Tuning a minibinder against a WGR domain

A tryptophan lay on the face of the target's β-sheet, with arginines close by, making a patch that was both aromatic and positively charged. The target was a WGR domain-containing protein from Burkholderiaceae, and its partner was a 93-residue minibinder.

Target sequence: MIAVPPIDLKQGHVARWESTTRFYELRLFRDFFGSPVALRSWGQKDGTRIRTLQTILEADHECAPLFRLVIKRMRGRPYTLCKIC

Starting binder: SEEDEEEEEAEEELKGKNQVVVYEQEPGIDEDEFIILIQLGPYARRKIKKYIKSGKKKEIIELLEKLLEYFKEKGMKNAVELVEDLLEFARSA

Structure prediction before any mutation:
């Protein structure tokens, strides 16, 4: 069962998927300016060629749908969920 | 040859109306520092402009000054430089 945890932007959230050599990671948190932010990072587990997609959300209620969308997308990619908090 | 699905996701997001930026992480910068630095990146100036247009120039300058003090105390030189640039921008706007 893969459910989105209750959103808590003070603590923030991390979900990480891995293949043998690559990773994909979602972070959700409140930035310095008070905005809810999603960071989606991917690349090599050895630290090379890492790219990050930063999304500034308009409202806190947009976090859970984005989290669900990412989980749905990652089910269709060759990765295994390693961490979700 | 197949394209990375992650790169396709990023390209589609960049075409959307959401506020989206793509970064390449520099080798040698740890993850915690990187997360701090991208919060001080291109979107930060846009957020500062919105504060100023809302009549909250004092508030955003005070926030930036608190961040500057915090990053100086932690010895985070790259974050200090970015906040100093943002302060100059905010004070001159």
């Amino acid at each position: 069962m893969i459910a989105v945890p209750p959103i808590d932007l003070k603590q923030g959230h991390v979900a990480r998927w891995e293949s043998t050599t690559r990773f994909y990671e979602l972070r959700l948190f409140r930035d310095f300016f008070g905005s809810p932010v999603a960071l989606r990072s991917w690349g090599q587990k050895d630290g090379t060629r890492i790219r990050t997609l930063q999304t500034i959300l308009e409202a806190d209620h947009e976090c859970a749908p984005l989290f669900r969308l990412v989980i749905k997308r990652m089910r269709g990619r060759p990765y295994t969920l390693c961490k979700i908090c | 040859s197949e394209e990375d699905e992650e790169e396709e996701e990023a390209e589609e997001e960049l075409k959307g109306k959401n506020q989206v930026v793509v970064y390449e992480q520099e080798p040698g910068i740890d993850e915690d520092e990187f997360i701090i630095l991208i919060q001080l990146g291109p979107y930060a100036r846009r957020k500062i402009k919105k504060y100023i247009k809302s009549g909250k120039k004092k508030e955003i300058i005070e926030l930036l000054e608190k961040l500057l003090e915090y990053f100086k105390e932690k010895g985070m030189k790259n974050a200090v430089e970015l906040v100093e640039d943002l302060l100059e921008f905010a004070r001159s706007a």

At the start, the binder's glutamate-rich first helix lay across that tryptophan, Trp42, and met the target's Arg40, Arg51, Arg73 and Arg77. A binder strand paired with the target's backbone from Ile50 to Ile56, while the other three helices gathered around a target loop bearing Phe32 and Phe33.

Each trial made one or two swaps in the best design so far. All structures and binding effects here came from computation, with nothing measured at the bench.

Trial 1. Where Glu24 was swapped to Val, the binder's predicted affinity slipped. In the binder's strand, both side chains rested against the target's Arg51, but only glutamate could complement its positive charge, which may explain the loss. The binder's Glu7 also gave up its hydrogen bond to the target's Trp42. The swap was dropped.

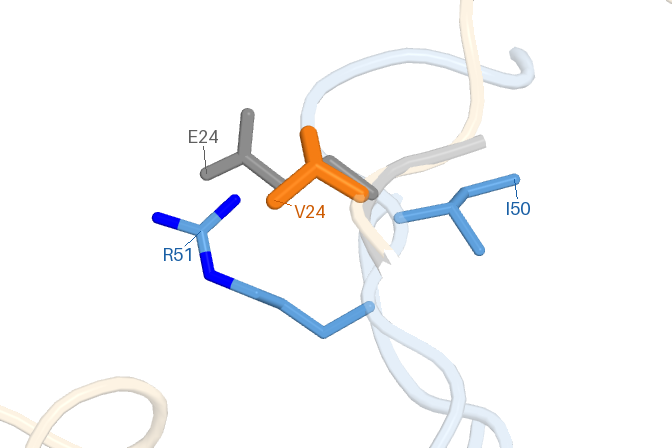
Glu24 to Val beside the target's Ile50 and Arg51, with the old side chain in gray, the new one in orange and target residues in blue. In every panel, a dashed line is a polar contact in that particular model; the description keeps to bonds found in a majority of the models.

Trial 2. The Tyr43 to His variant kept about the same predicted affinity. From the binder's third helix, tyrosine had leaned on the target's Ile56, and histidine did likewise, so a smaller ring seemed adequate. A tie was not enough to carry a swap forward, and the starting design stayed.

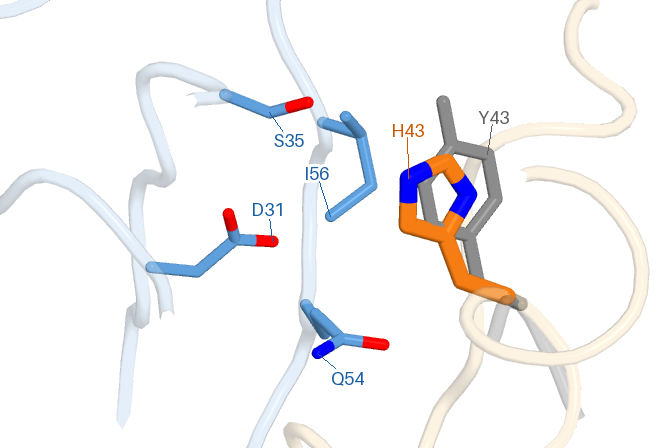
Tyr43 to His, with the target's Asp31, Ser35, Gln54 and Ile56.

Trial 3. Introducing Glu7 to Asp and Gln39 to Trp lowered predicted binding sharply. In the first helix, aspartate preserved the hydrogen bond to the target's Trp42 and the salt bridge to its Arg51, though it fitted less snugly against the arginine. In the second helix, tryptophan gained contact with the target's Phe33 and a hydrogen bond to Asp31, but lost glutamine's contact with Phe29 and its bond to the Phe32 backbone. Either shorter reach or added bulk could have been responsible, and neither swap was kept.

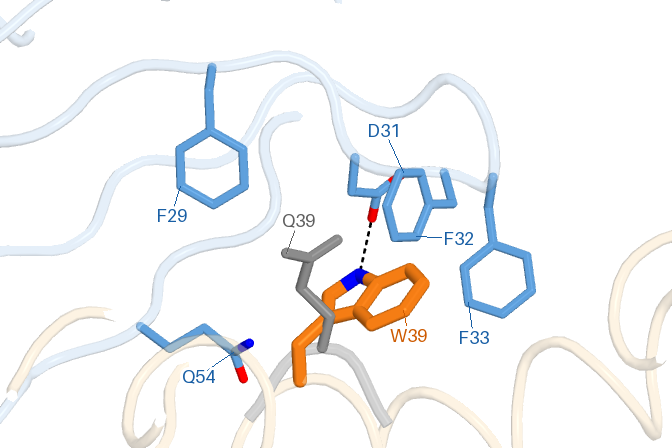
Gln39 to Trp among the target's Phe29, Asp31, Phe32 and Phe33.

Trial 4. Where Glu31 was swapped to Tyr, modelled affinity climbed. This second-helix glutamate had formed a salt bridge with the target's Arg27, but also sat near its negatively charged Glu25. Tyrosine nestled against the target's Phe23 and Ile50 and hydrogen-bonded to Glu25 and Ser41. Relieving the repulsion and filling the space probably outweighed the lost salt bridge. This became the best design so far.

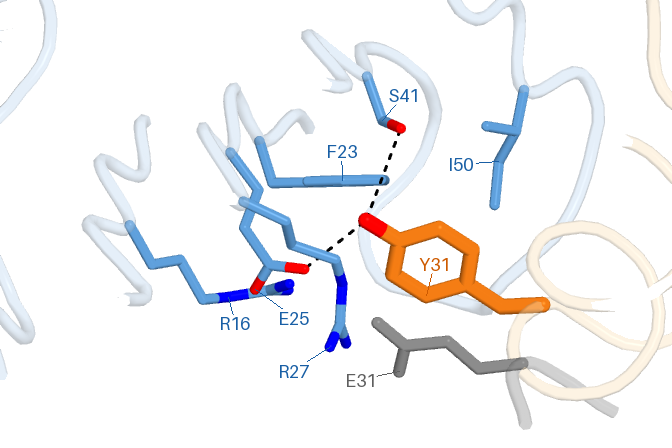
Glu31 to Tyr, with the target's Phe23, Glu25, Arg27, Ser41 and Ile50.

Trial 5. The variant with Asp32 to Arg and Leu67 to Lys lost a great deal of predicted affinity. The second-helix aspartate had only grazed the target's Arg27, and arginine found no lasting partner. In the fourth helix, lysine still touched the target's Phe32, but put a charge where leucine had offered an oily surface. That was a plausible cost, although the swaps were not tested separately. Both were discarded.

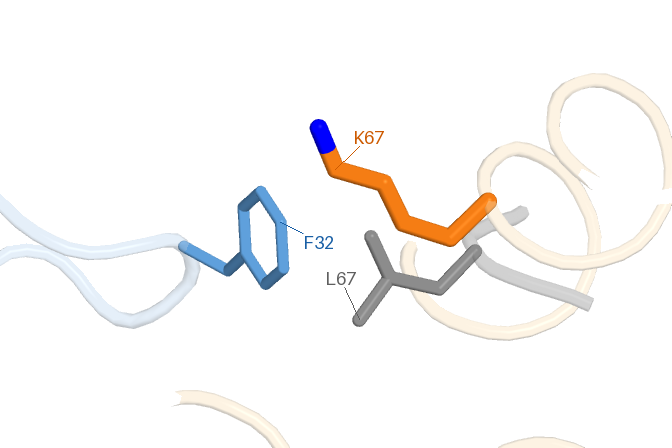
Leu67 to Lys next to the target's Phe32.

Trial 6. Introducing Glu3 to Asp lowered computed binding. Near the binder's N-terminus, glutamate had lain against the target's Arg22, whereas aspartate formed a salt bridge with it and touched Trp42. Farther away, the binder's Val22 lost contact with the target's Leu53. The local contacts looked favorable and did not explain the decline. The swap was set aside.

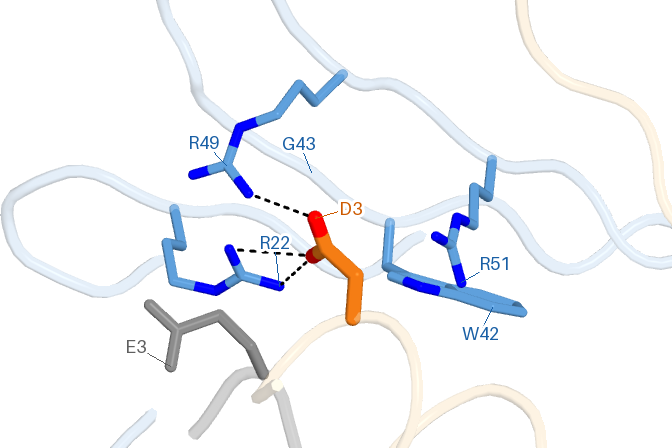
Glu3 to Asp, with the target's Arg22, Trp42 and Arg51.

Trial 7. Where Glu13 went to Arg and Leu40 to Phe, predicted affinity fell. The first-helix glutamate had made salt bridges with the target's Arg40 and Arg73, and arginine held no stable contact at all. In the second helix, phenylalanine retained leucine's contact with the target's Phe32 and added Phe33. Reversing a charge beside those arginines seemed the likelier problem, but both swaps went out together.

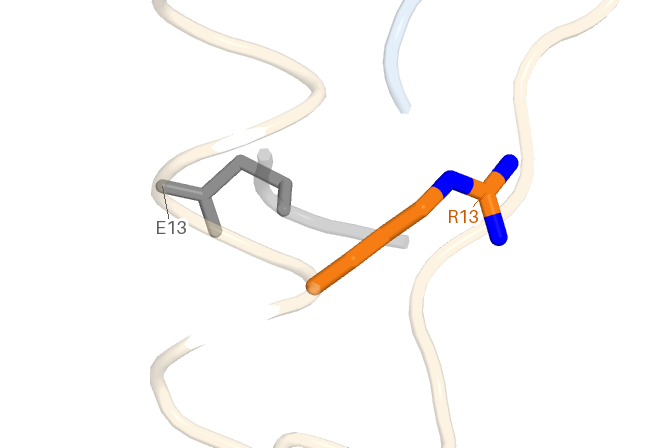
Glu13 to Arg, with the old binder overlaid on the new pose and no target residue near enough to draw.

Trial 8. The variant with Glu2 to Thr and Glu24 to Gln lost much of its modelled affinity. At the N-terminus, threonine stayed against the target's Pro78 and also reached Tyr79. In the strand, glutamine only brushed the target's Arg51, where glutamate had rested firmly. As with valine in trial 1, removing the charge at binder position 24 may have mattered, though its share of this larger loss was unknown. Neither swap stayed.

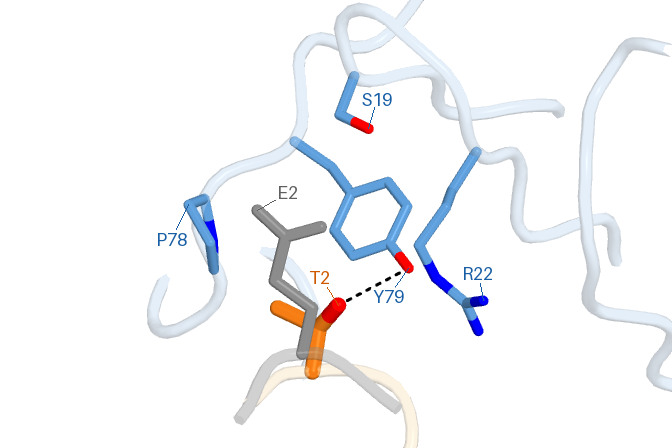
Glu2 to Thr near the target's Arg22, Pro78 and Tyr79.

Trial 9. Introducing Gln25 to Lys and Phe34 to Asp left predicted binding about intact. In the loop after the binder's strand, lysine lost some of glutamine's hydrogen bonds but kept the backbone pairing with the target's Ile50. In the second helix, aspartate surrendered most of phenylalanine's contact with the target's Ile50 and Thr52. A new salt bridge from the binder's Asp32 to the target's Arg27 may have compensated. The best design so far was unchanged.

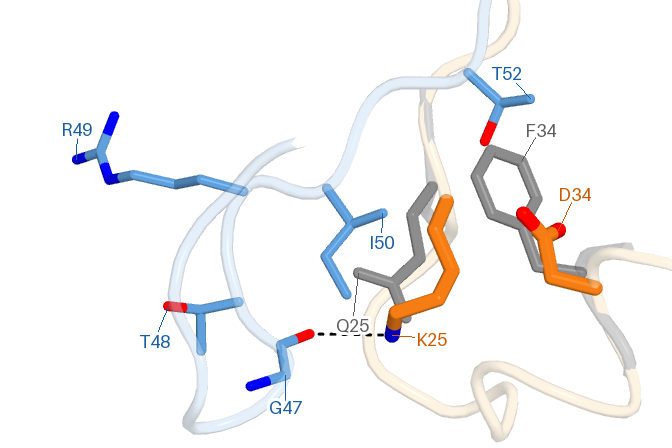
Gln25 to Lys and Phe34 to Asp, with the target's Gly47, Arg49, Ile50 and Thr52.

Trial 10. Where Gln25 went to Met and Tyr31 to Arg, computed affinity was roughly preserved. Methionine lost the loop glutamine's side-chain hydrogen bonds but maintained its backbone pairing. Arginine replaced tyrosine's hydrogen bonds with a salt bridge to the target's Glu25 and still touched Ile50, despite sitting near the target's Arg16 and Arg27. This suggested that binder position 31 benefited from complementing Glu25, with or without a ring. The pair was not adopted.

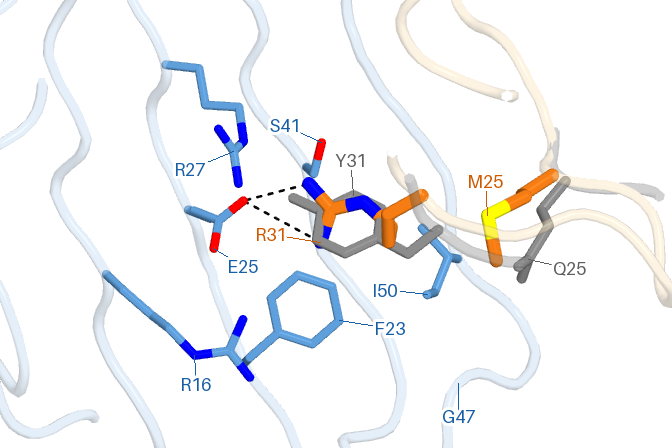
Tyr31 to Arg and Gln25 to Met, with the target's Arg16, Glu25, Arg27 and Ile50.

Trial 11. The variant with Glu2 to Ser and Tyr23 to Phe lost predicted affinity. Serine gave up glutamate's contact with the target's Pro78 and only skimmed Arg22 and Tyr79. In the strand, phenylalanine remained paired with the target's Thr52 and lay against Gln54, but lacked the hydroxyl to hydrogen-bond to it. This trial alone could not say which loss mattered, and both swaps were dropped.

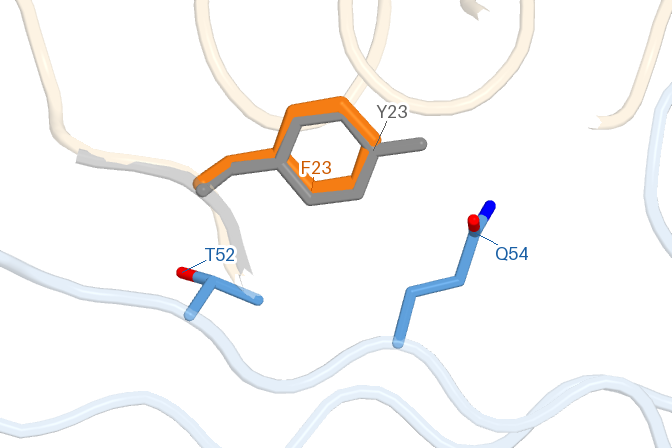
Tyr23 to Phe beside the target's Thr52 and Gln54.

Trial 12. Introducing Glu6 to Phe cut modelled binding steeply. This first-helix glutamate had sat among the target's Tyr24, Trp42 and Tyr79, with a hydrogen bond to Tyr79 and a salt bridge to Arg77. Phenylalanine touched the same rings and added Met74, but could make neither polar link, and the binder's Glu7 and Glu9 lost hydrogen bonds too. Despite its aromatic lining, this spot apparently preferred an acid. Glutamate stayed.

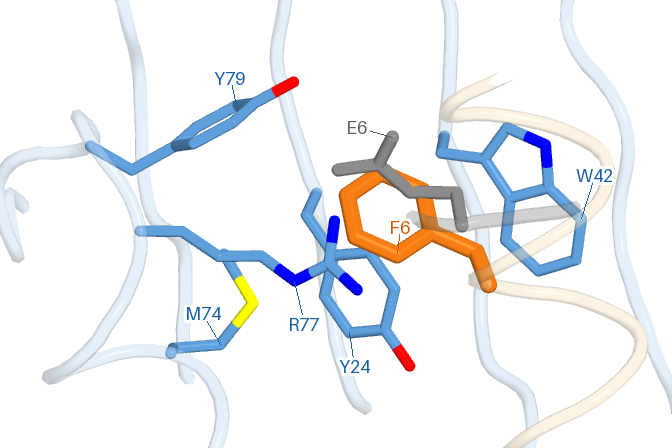
Glu6 to Phe among the target's Tyr24, Trp42, Met74, Arg77 and Tyr79.

Trial 13. Where Glu2 went to Asp and Glu9 to Arg, predicted affinity plunged. Neither new side chain held on to the target. Aspartate let go of the target's Pro78, while arginine forfeited the first-helix glutamate's hydrogen bond to the target's Tyr24 and its salt bridges with Arg40, Arg73 and Arg77. A positive charge facing that cluster was the likelier cause, though it was not isolated. Both swaps were rejected.

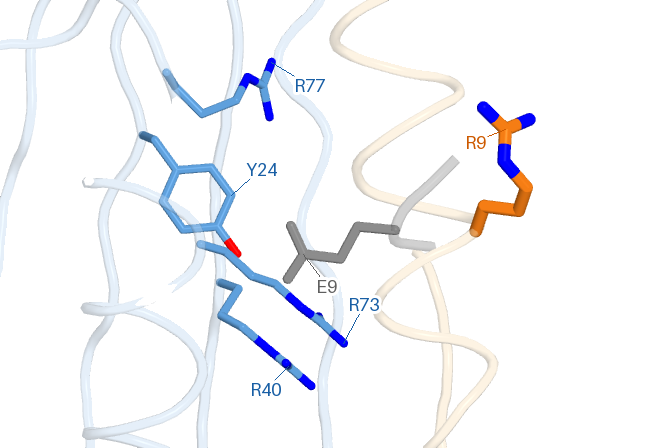
Glu9 to Arg, with the target's Tyr24, Arg40, Arg73 and Arg77.

Trial 14. The variant with Glu3 to Asp and Val21 to Met gained predicted affinity. Aspartate again formed a salt bridge with the target's Arg22 and touched Trp42, and now the binder's Glu2 paired with Arg22 as well. In the strand, methionine simply kept valine's backbone hydrogen bonding to the target's Gln54. Since aspartate alone had hurt in trial 6, methionine seemed to help, by itself or in combination, although its contacts did not show how. Both swaps joined Tyr31 in the best design so far.

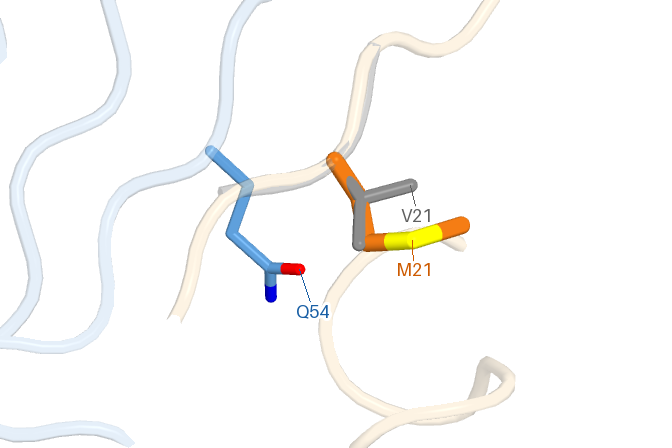
Val21 to Met beside the target's Gln54.

Trial 15. Introducing Tyr23 to Phe left computed binding essentially intact. The hydrogen bond to the target's Gln54 disappeared again, while the ring contact and strand pairing survived. The hydroxyl therefore looked dispensable, which pointed toward the serine swap as the trouble in trial 11, albeit in a slightly different binder. Tyrosine was retained.

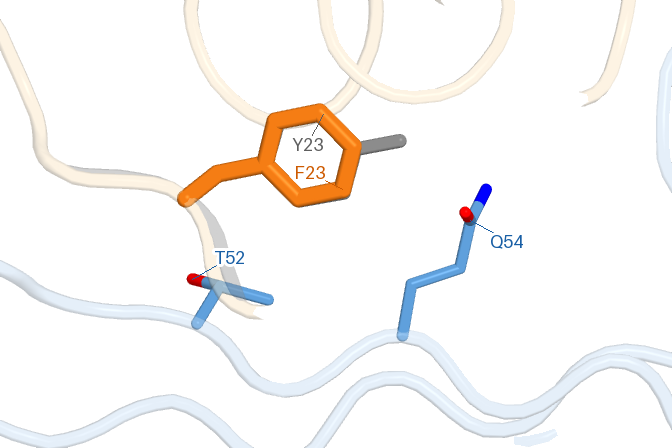
Tyr23 to Phe, with the target's Thr52 and Gln54.

Trial 16. Where Glu6 went to Ile and Lys47 to Ile, modelled affinity dropped heavily. At binder position 6, isoleucine still met the target's Tyr24 and Trp42 but lost the hydrogen bond to Tyr79. In the third helix, the other isoleucine stayed against the target's Phe33 without lysine's hydrogen bond to Ser35. The result echoed trial 12, though either swap could have contributed. Neither was kept.

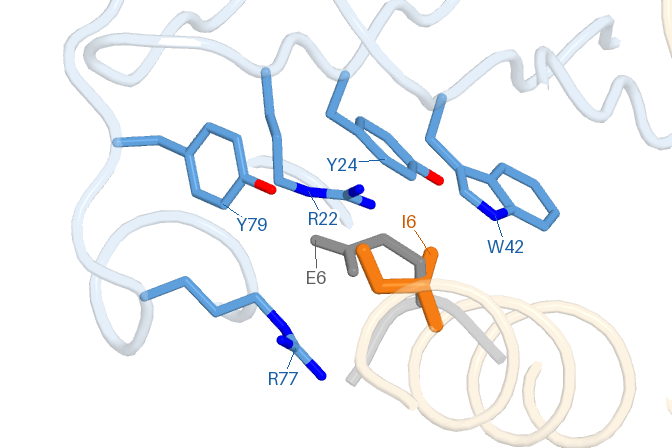
Glu6 to Ile among the target's Tyr24, Trp42, Arg77 and Tyr79.

Trial 17. The Gln25 to Lys variant held about the same predicted affinity. Lysine preserved a hydrogen bond to the target's Gly47 and the backbone pairing with Ile50, while losing glutamine's links to Thr48 and Arg49. Together with trials 9 and 10, this suggested that the backbone mattered more than the side chain at this loop position. The swap was not carried forward.

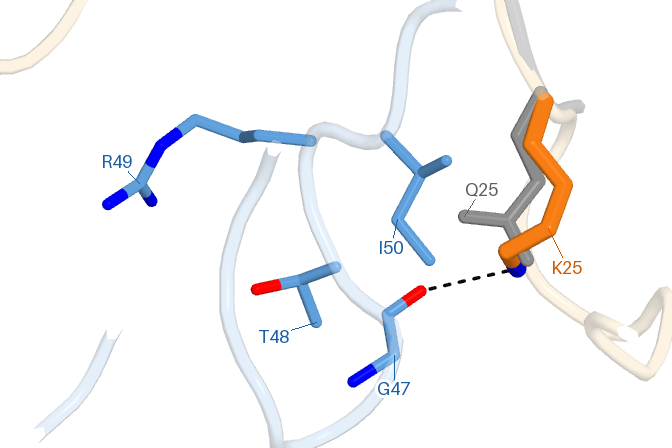
Gln25 to Lys alongside the target's Gly47, Thr48, Arg49 and Ile50.

Trial 18. Introducing Tyr43 to Asn greatly lowered predicted binding. Asparagine still touched the target's Ile56 and even added a hydrogen bond to Gln54, so its own contacts did not account for the loss. Elsewhere, the binder's Gln25 lost hydrogen bonds to the target's Gly47 and Arg49. Because histidine had been tolerated, a ring may have helped to seat the third helix. Tyrosine stayed.

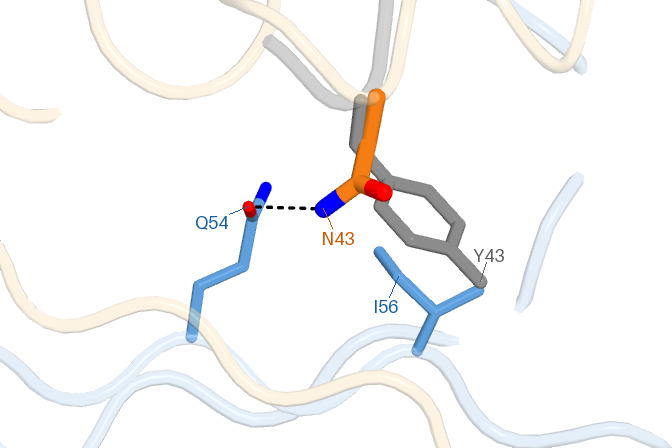
Tyr43 to Asn near the target's Gln54 and Ile56.

The best design overall came from trial 14 and carried Glu3 to Asp, Val21 to Met and Glu31 to Tyr. It was predicted to bind better than the starting design, and its interface was modelled with confidence.

Final binder: SEDDEEEEEAEEELKGKNQVMVYEQEPGIDYDEFIILIQLGPYARRKIKKYIKSGKKKEIIELLEKLLEYFKEKGMKNAVELVEDLLEFARSA

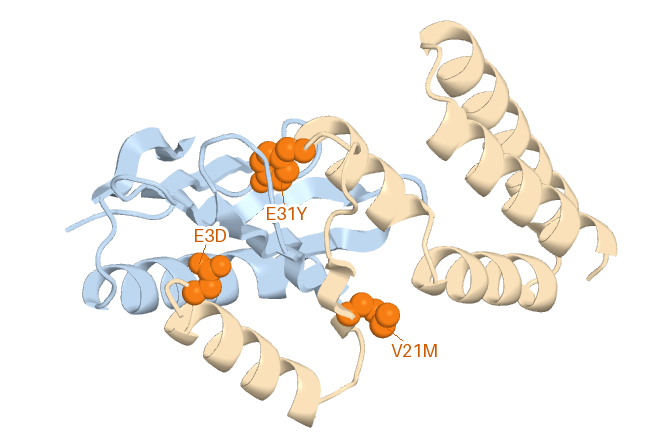
The whole final complex, with the target in pale blue, the binder in pale orange and the side chains that differ from the start as orange spheres.

Against this target, the predictions favored an acidic helix over Trp42 and the surrounding arginines, with glutamates at binder positions 6, 7, 9 and 13, plus another in the strand at 24, facing the target's Arg51. Every variant with a hydrophobic residue at 6, a positive one at 9 or 13, or a neutral one at 24 fared worse, although several carried a second swap. Binder position 31 was the place to avoid an acid: it faced the target's Glu25 and did better with tyrosine, while arginine was tolerated in a paired swap.

The predictions also favored keeping the backbone pairing along the target's Ile50 to Ile56. The binder had some freedom at position 25, accepted either aromatic tried at 23, and gained from Met21 together with Asp3, though not from Asp3 alone. Position 43 appeared to need a ring against the target's Ile56. Around the target's Phe32 and Phe33, the favored design kept a hydrophobic cradle including Leu40, Leu67 and Phe71, edged by hydrogen bonds from its Gln39 and Lys47. The evidence there came only from paired swaps, but it argued against putting a charge in that cradle or trading its polar edge for bulky or oily side chains.